How do you cover a greasy surface without disturbing the charges beside it? This site on a DUF4145 domain-containing protein from Micromonosporaceae mixes methionine, leucine and alanine with arginines, histidines and acids, and a binder must compensate for any water it strips from those polar groups. Our starting point is a three-helix minibinder of 64 residues.

Target sequence: MEWDSLDEARTEVAASQSAELDKPKIDRGFDDLLPLTESHPTAAVMLAAQRVEAALAKALKANDIAPLRFAFVDMIRAAGRHGLIDNPTERVLHNLRVLRNEVAHSHEAELAGVTPARATDYVATAASMVDVLTSLAVRPTLPFPRQDAVDTEKGADSTN

Starting binder: DDRDEEDSQFLRYFSYMLEQAKDASPEEKKKLKKEFYQFLKIFGKNFSPKFVQEFREIFEELLA

Backbone model:
Amino acid sequence: MEWDSLDEARTEVAASQSAELDKPKIDRGFDDLLPLTESHPTAAVMLAAQRVEAALAKALKANDIAPLRFAFVDMIRAAGRHGLIDNPTERVLHNLRVLRNEVAHSHEAELAGVTPARATDYVATAASMVDVLTSLAVRPTLPFPRQDAVDTEKGADSTN
Amino acid sequence: DDRDEEDSQFLRYFSYMLEQAKDASPEEKKKLKKEFYQFLKIFGKNFSPKFVQEFREIFEELLA
Repeated sequence: MEWDSLDEARTEVAASQSAELDKPKIDRGFDDLLPLTESHPTAAVMLAAQRVEAALAKALKANDIAPLRFAFVDMIRAAGRHGLIDNPTERVLHNLRVLRNEVAHSHEAELAGVTPARATDYVATAASMVDVLTSLAVRPTLPFPRQDAVDTEKGADSTN
Repeated sequence: DDRDEEDSQFLRYFSYMLEQAKDASPEEKKKLKKEFYQFLKIFGKNFSPKFVQEFREIFEELLA
């Protein structure tokens, strides 16, 4: 599993967290999931992933971005293409998605690697992503340059 | 891919049932319990047994 990749991506996103502004306007719903990382680490990962996906959908909607399809991967792509998120954030979301899929379908021997510590790191990373995405839903903005302008001019966002 | 969308739909329905259970009356909890076990019977075999068991335990605690 790609746990080391997630740790690296989380570190990149945490490094962009300035020590200067630390007053996040976050939904603290993840307080329920942190206790689950000890008793039900696999379930904690899956529930955290679902919350990230829901927050991403809300941020896309608030910014009038229509993904190609409703799949998590297409929503991440749309967010990156339209400048809603930067490359480090896109990598974190991708790592969260890949790990979710592996947890959902791996055999029990492989799931022994979903320890409380790893589930805690996943949940903490997911909470950071929900905080970012919720801020983008509450205060719609496209803070980053578009990464691919070929089909974004009027094709993806022409229907309202 | 197709598995990504199926996982999202499964988790969305689980999250929906958990939300319904939080505010449920005793009669609604009884109905939700039946729906949950039927849902796991149909879809749980497509997922890791460890993950399905953990969700079962969480849901049963909430409906106790």

Every structure and binding effect here is a model's plausible guess, computed rather than measured.

## Design 1: Leu11→Val/Leu18→Phe/Glu57→Arg

In the starting binder, Leu11 rests on the target's Met46, Gln50 and Arg100, Leu18 touches its Leu47, and Glu57 hydrogen-bonds to its His40. The variant shows a predicted loss in affinity.

Val11 trades target Arg100 for Leu47, Phe18 finds no steady partner, and Arg57 only grazes target His40. Any of the three could be responsible. The starting binder remains the current lead.

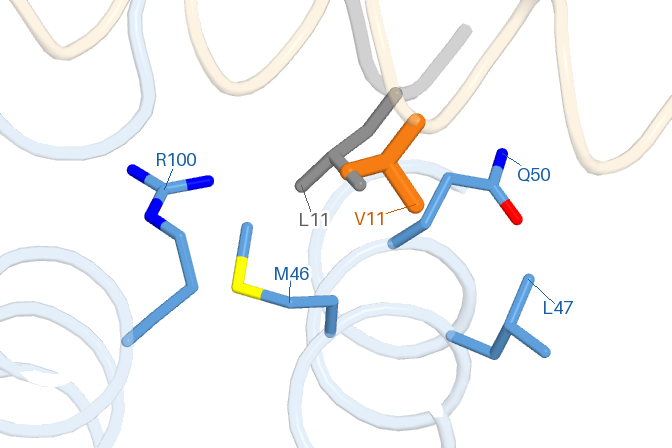
Leu11→Val beside target Met46, Leu47, Gln50 and Arg100, with the old side chain gray, the new one orange and target residues blue. Throughout, dashed lines are the polar contacts of just the one model drawn; the text goes by what most predictions agree on, which may be fewer bonds.

## Design 2: Asp4→Met

Binder Asp4, in helix 1, forms salt bridges with target Arg97 and Arg100, and hydrogen-bonds to Asn101 and the backbone of Phe72 and Val73. In this binder, Asp4→Met is predicted to reduce binding.

Met4 merely leans on target Asn101. A neutral, oily side chain presumably cannot replace a carboxylate in this network.

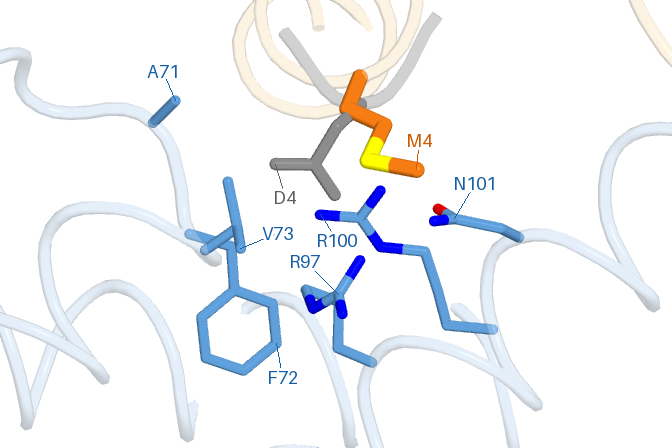
Asp4→Met among target Phe72, Val73, Arg97, Arg100 and Asn101.

## Design 3: Arg3→Glu

Next door, binder Arg3 lies against target His105. When Arg3→Glu enters the current lead, predicted binding is essentially unchanged.

Glu3 keeps the contact and adds a hydrogen bond, suggesting that either charge is tolerated. The mutation is not kept.

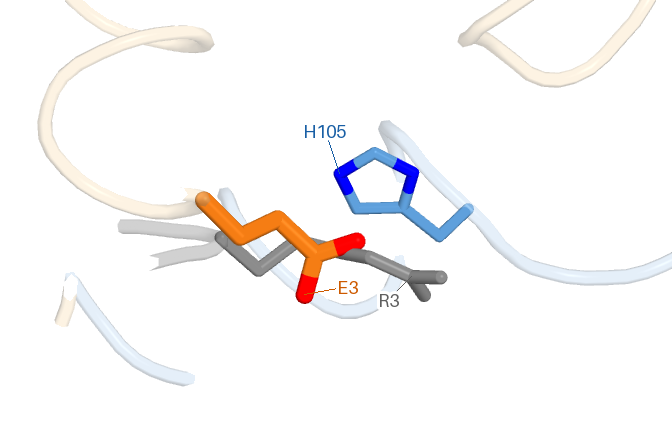
Arg3→Glu beside target His105.

## Design 4: Ser15→His/Phe51→Leu/Glu54→Val

Binder Ser15 hydrogen-bonds to target Gln50. In helix 3, Phe51 touches target Thr42 and Met46, while Glu54 hydrogen-bonds to target Thr42 and Ala43. Computed affinity shows no real change, so the current lead stays.

His15 still touches target Gln50, Leu51 adds target Ala104, and Val54 sits on target His40 and Ala43. New packing may offset the lost hydrogen bonds.

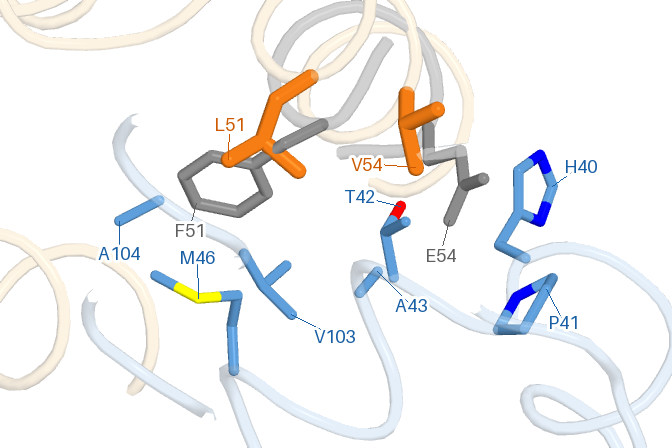
Glu54→Val/Phe51→Leu near target His40, Thr42, Ala43, Met46 and Ala104.

## Design 5: Asp4→Tyr/Ser48→Leu/Ile58→Asn

Binder Asp4 holds its polar network, loop residue Ser48 bonds to the backbone of target Ala104 and Ser106, and Ile58 touches target Leu36 and His40. Together, these mutations sharply reduce predicted binding.

The model cannot place the variant confidently, so its contacts are unknown. Losing Asp4 probably contributes, given design 2.

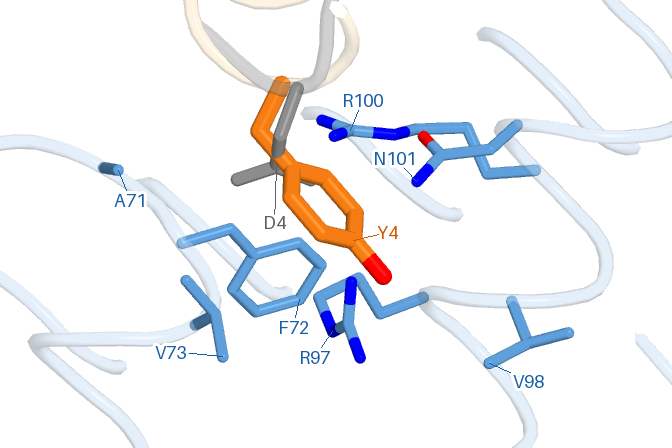
Asp4→Tyr, laid onto the earlier design's pose, near target Phe72, Val73, Arg97 and Arg100.

## Design 6: Asp7→Leu

Binder Asp7, in helix 1, touches and hydrogen-bonds to target His105. With leucine in its place, modelled binding improves.

Leu7 nestles against target Met46, Arg100, Asn101 and Ala104. Even charged residues have hydrocarbon stems, and leucine likely covers this surface without the cost of burying an acid. This becomes the current lead.

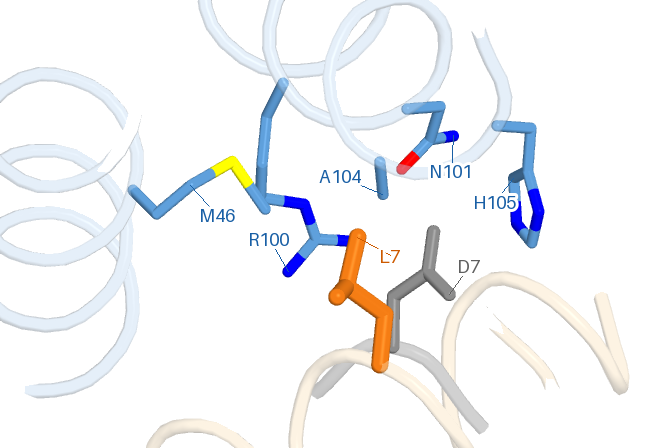
Asp7→Leu among target Met46, Arg100, Asn101, Ala104 and His105.

## Design 7: Ile58→Val

Binder Ile58, in helix 3, rests on target Leu36 and His40. Trimming it by one carbon gives a predicted gain in affinity.

Val58 has the same partners, so its contacts don't explain the gain, though a smaller side chain may let the helix settle more comfortably. Val58 carries forward.

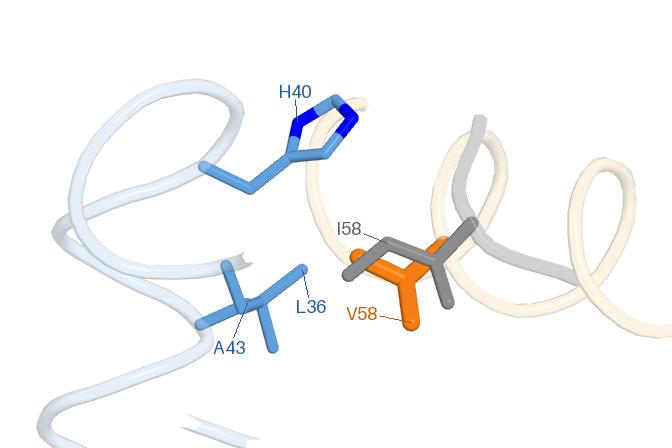
Ile58→Val beside target Leu36, His40 and Ala43.

## Design 8: Arg12→Tyr/Phe14→Glu/Glu57→Phe

In the current lead, Arg12 forms a salt bridge with target Glu53, Phe14 covers target Leu47, and Glu57 touches target His40. The combination is expected to reduce binding greatly.

Tyr12 only brushes target Gln50 and Glu14 has no steady partner, while Phe57 stays on target His40. Giving up both a salt bridge and a hydrophobic contact is a plausible cause.

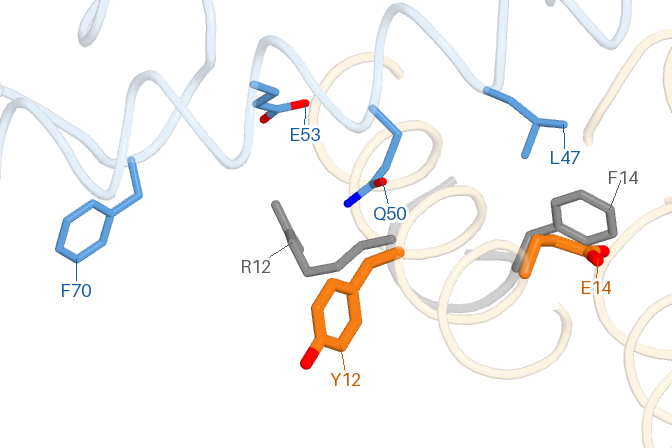
Arg12→Tyr/Phe14→Glu near target Leu47, Gln50 and Glu53.

## Design 9: Ser25→Thr/Lys50→Val/Phe51→Met

Binder Ser25 sits in a loop without steady target contact. Lys50 touches target Glu108 and Leu111, and Phe51 touches target Thr42, Met46 and Ala104. When all three change, predicted binding improves.

Each position's contacts are preserved, and binder Ser48 regains a backbone hydrogen bond to target Ala104 that design 7 lost. The start of helix 3 may fit better, but no single mutation can take the credit. All three join the current lead.

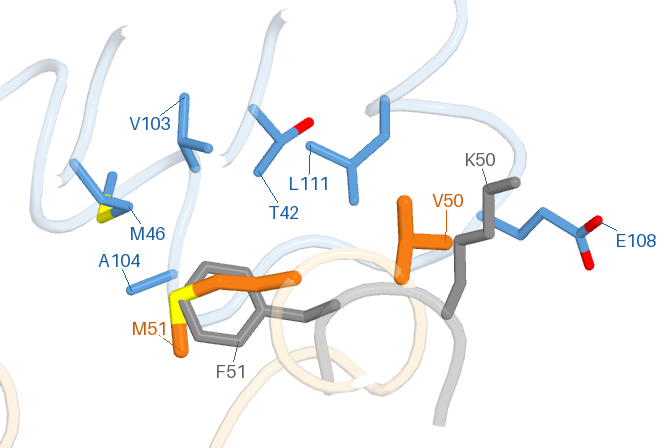
Phe51→Met/Lys50→Val against target Thr42, Met46, Ala104, Glu108 and Leu111.

## Design 10: Asp1→Ser/Leu7→Trp

Binder Asp1 grazes target Arg69, while Leu7 now lies against target Arg100, Asn101 and Ala104. The variant shows a large computed loss in affinity.

Ser1 remains marginal. Trp7 touches target Met46 and Ala104, and binder Asp4 and Ser8 each lose a hydrogen bond to target Arg100. The bulky ring is the likelier culprit, though it is not tested alone.

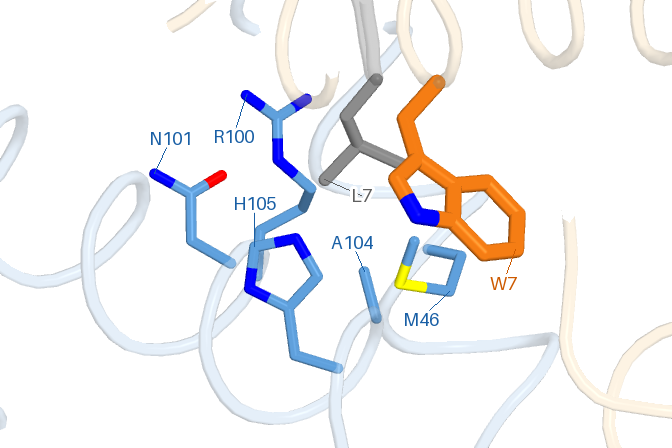
Leu7→Trp among target Met46, Arg100, Asn101 and Ala104.

## Design 11: Leu18→Phe/Phe55→Ala

Binder Leu18 touches target Leu47, and Phe55, in helix 3, covers target Ala43 and Met46. In this binder, the pair boosts predicted binding.

Ala55 hardly reaches target Ala43, but Phe18 spreads across target Asp32, Leu33, Leu36 and Leu47. Binder Glu19 and Lys22 gain salt bridges to target Arg51 and Asp32, respectively. Phe18 has no partner in design 1, so removing the ring at 55 may make room for it, although those binders differ elsewhere too. Both mutations carry forward.

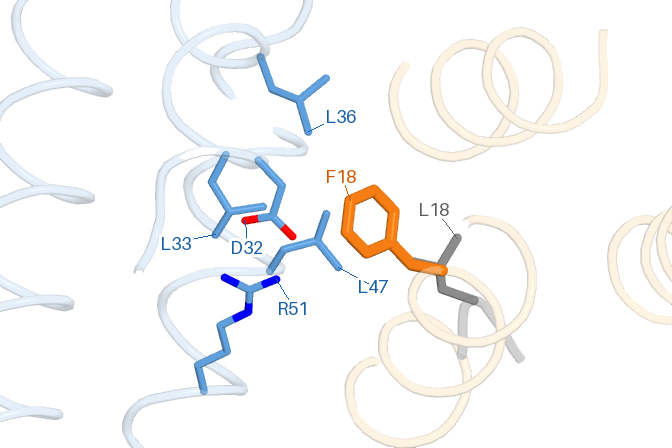
Leu18→Phe beside target Asp32, Leu33, Leu36, Leu47 and Arg51.

## Design 12: Ser15→Val

Binder Ser15, in helix 1, touches and hydrogen-bonds to target Gln50. With valine here, modelled binding weakens.

Val15 keeps the contact but has no hydroxyl for the bond, and binder Phe18 slips off target Leu33 and Leu36. Serine may help hold the helix in position.

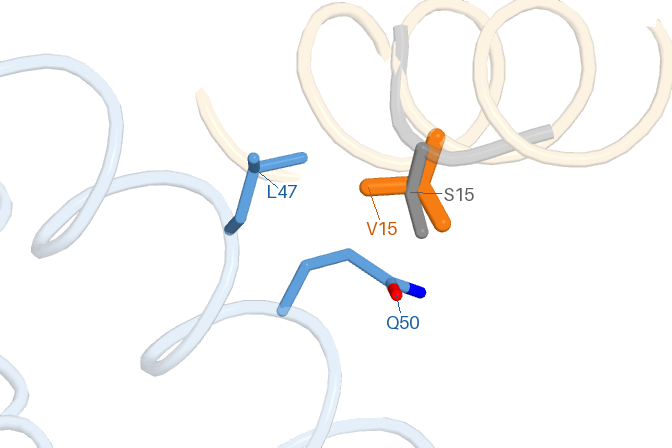
Ser15→Val beside target Leu47 and Gln50.

## Design 13: Ser15→Val/Phe18→Leu/Asp23→Val

Binder Ser15 bonds to target Gln50, Phe18 covers the target's leucine patch, and Asp23 has no steady partner. The variant's predicted affinity is about the same, and it is set aside.

Val15 touches target Gln50, Leu18 reaches only target Leu47, and Val23 stays free. The salt bridges gained in design 11 disappear. These contacts don't explain the neutral result, but the cost of Val15 seems to depend on context.

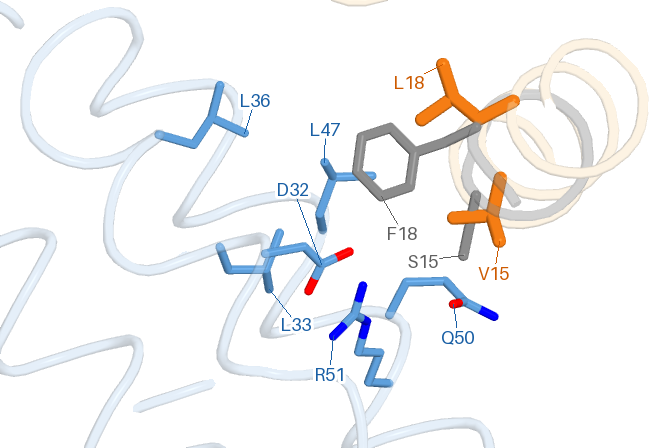
Phe18→Leu/Ser15→Val near target Leu33, Leu36, Leu47 and Gln50.

## Design 14: Pro26→Glu

Binder Pro26, in helix 2, makes no steady target contact. Pro26→Glu does not appreciably alter predicted binding.

Glu26 is also clear of the interface, which probably explains the result. Proline stays.

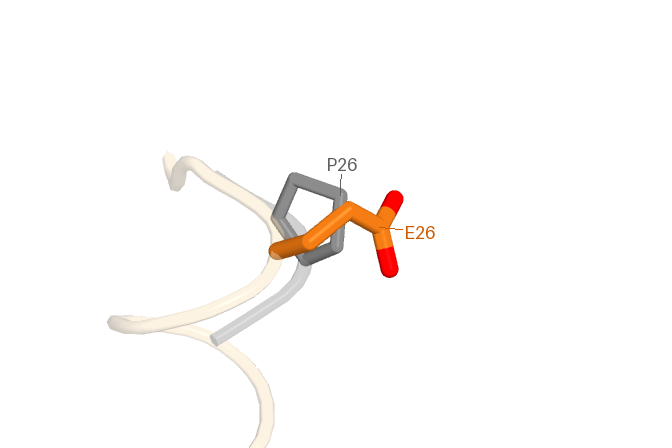
Pro26→Glu, with no target residue near enough to draw.

## Design 15: Ser15→Val/Ala55→Leu

Binder Ser15 bonds to target Gln50, and Ala55 skims target Ala43. When both mutations enter the current lead, computed binding is essentially unchanged.

Val15 loses the hydrogen bond, Leu55 reaches target Ala43 and Leu47, and binder Phe18 leaves all three target leucines. Leu55 may make up for lost packing while competing with Phe18 for space. Neither mutation is kept.

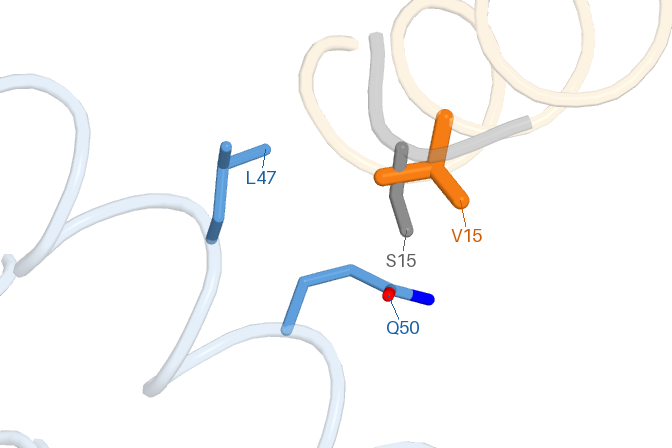
Ser15→Val near target Leu47 and Gln50.

## Design 16: Val58→His

Binder Val58 sits against target Leu36 and His40. This variant shows a large predicted loss in affinity.

His58 retains only target Leu36, and binder Phe18 and Met51 also lose contacts. A bigger, polar ring probably fits poorly here and unsettles the surrounding packing.

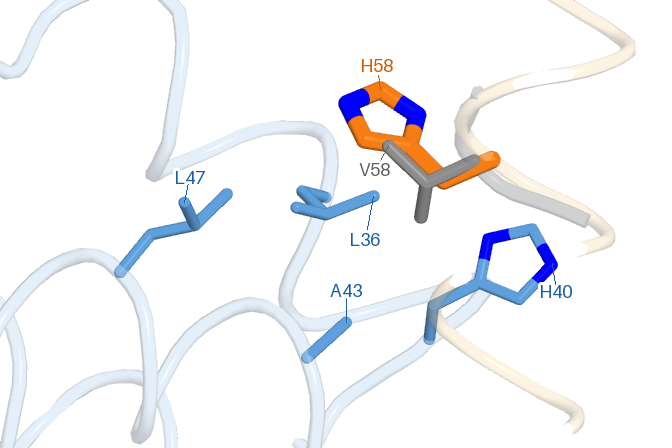
Val58→His among target Leu36, His40, Ala43 and Leu47.

## Design 17: Tyr13→Glu

Binder Tyr13 lies in helix 1 but has no steady target partner. The mutation leaves predicted binding about where it is.

Glu13 finds no partner either, presumably because it points away from the target. It is not kept.

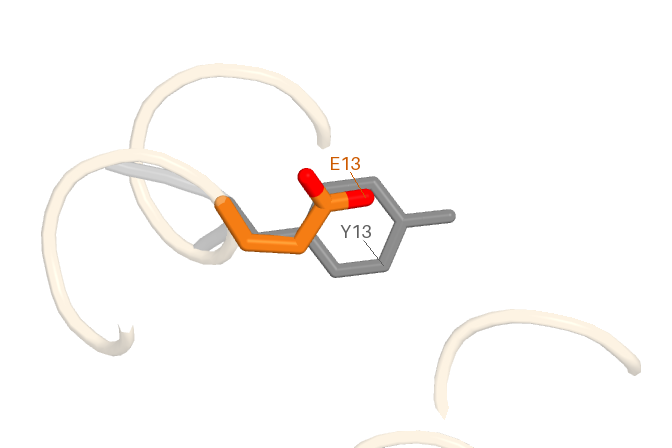
Tyr13→Glu, with no target residue within drawing range.

## What this target wants

The best binder overall is design 11, carrying Asp7→Leu/Leu18→Phe/Ser25→Thr/Lys50→Val/Phe51→Met/Phe55→Ala/Ile58→Val. It is predicted to bind far better than the start, with a confidently modelled interface.

Final binder: DDRDEELSQFLRYFSYMFEQAKDATPEEKKKLKKEFYQFLKIFGKNFSPVMVQEAREVFEELLA

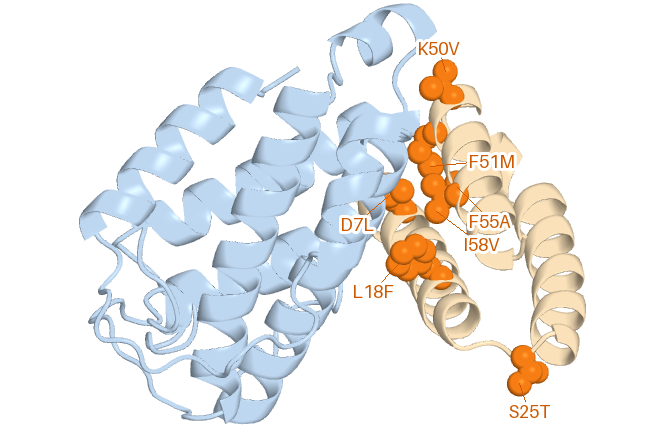
The final complex, with the target pale blue, the binder pale orange and side chains that differ from the start as orange spheres.

The predictions favor a polar anchor followed by carefully sized hydrophobic residues along helices 1 and 3. Binder Asp4 supplies the anchor at target Arg97 and Arg100, supported by hydrogen bonds from binder Ser8, Ser15 and Ser48. Position 7 suits a medium aliphatic side chain, and position 58 a small one. Binder Leu11, Phe14, Val50 and Met51 add nonpolar packing, though none is tested alone. An aromatic ring at 18 reaches the target's leucine patch when paired with a small residue at 55.

The predictions argue against replacing the acid at 4, swapping Ser15 for valine on its own or putting a polar ring at 58, and probably against tryptophan at 7 or an acid at 14. Binder positions 3, 13 and 26 each accept glutamate with little predicted effect.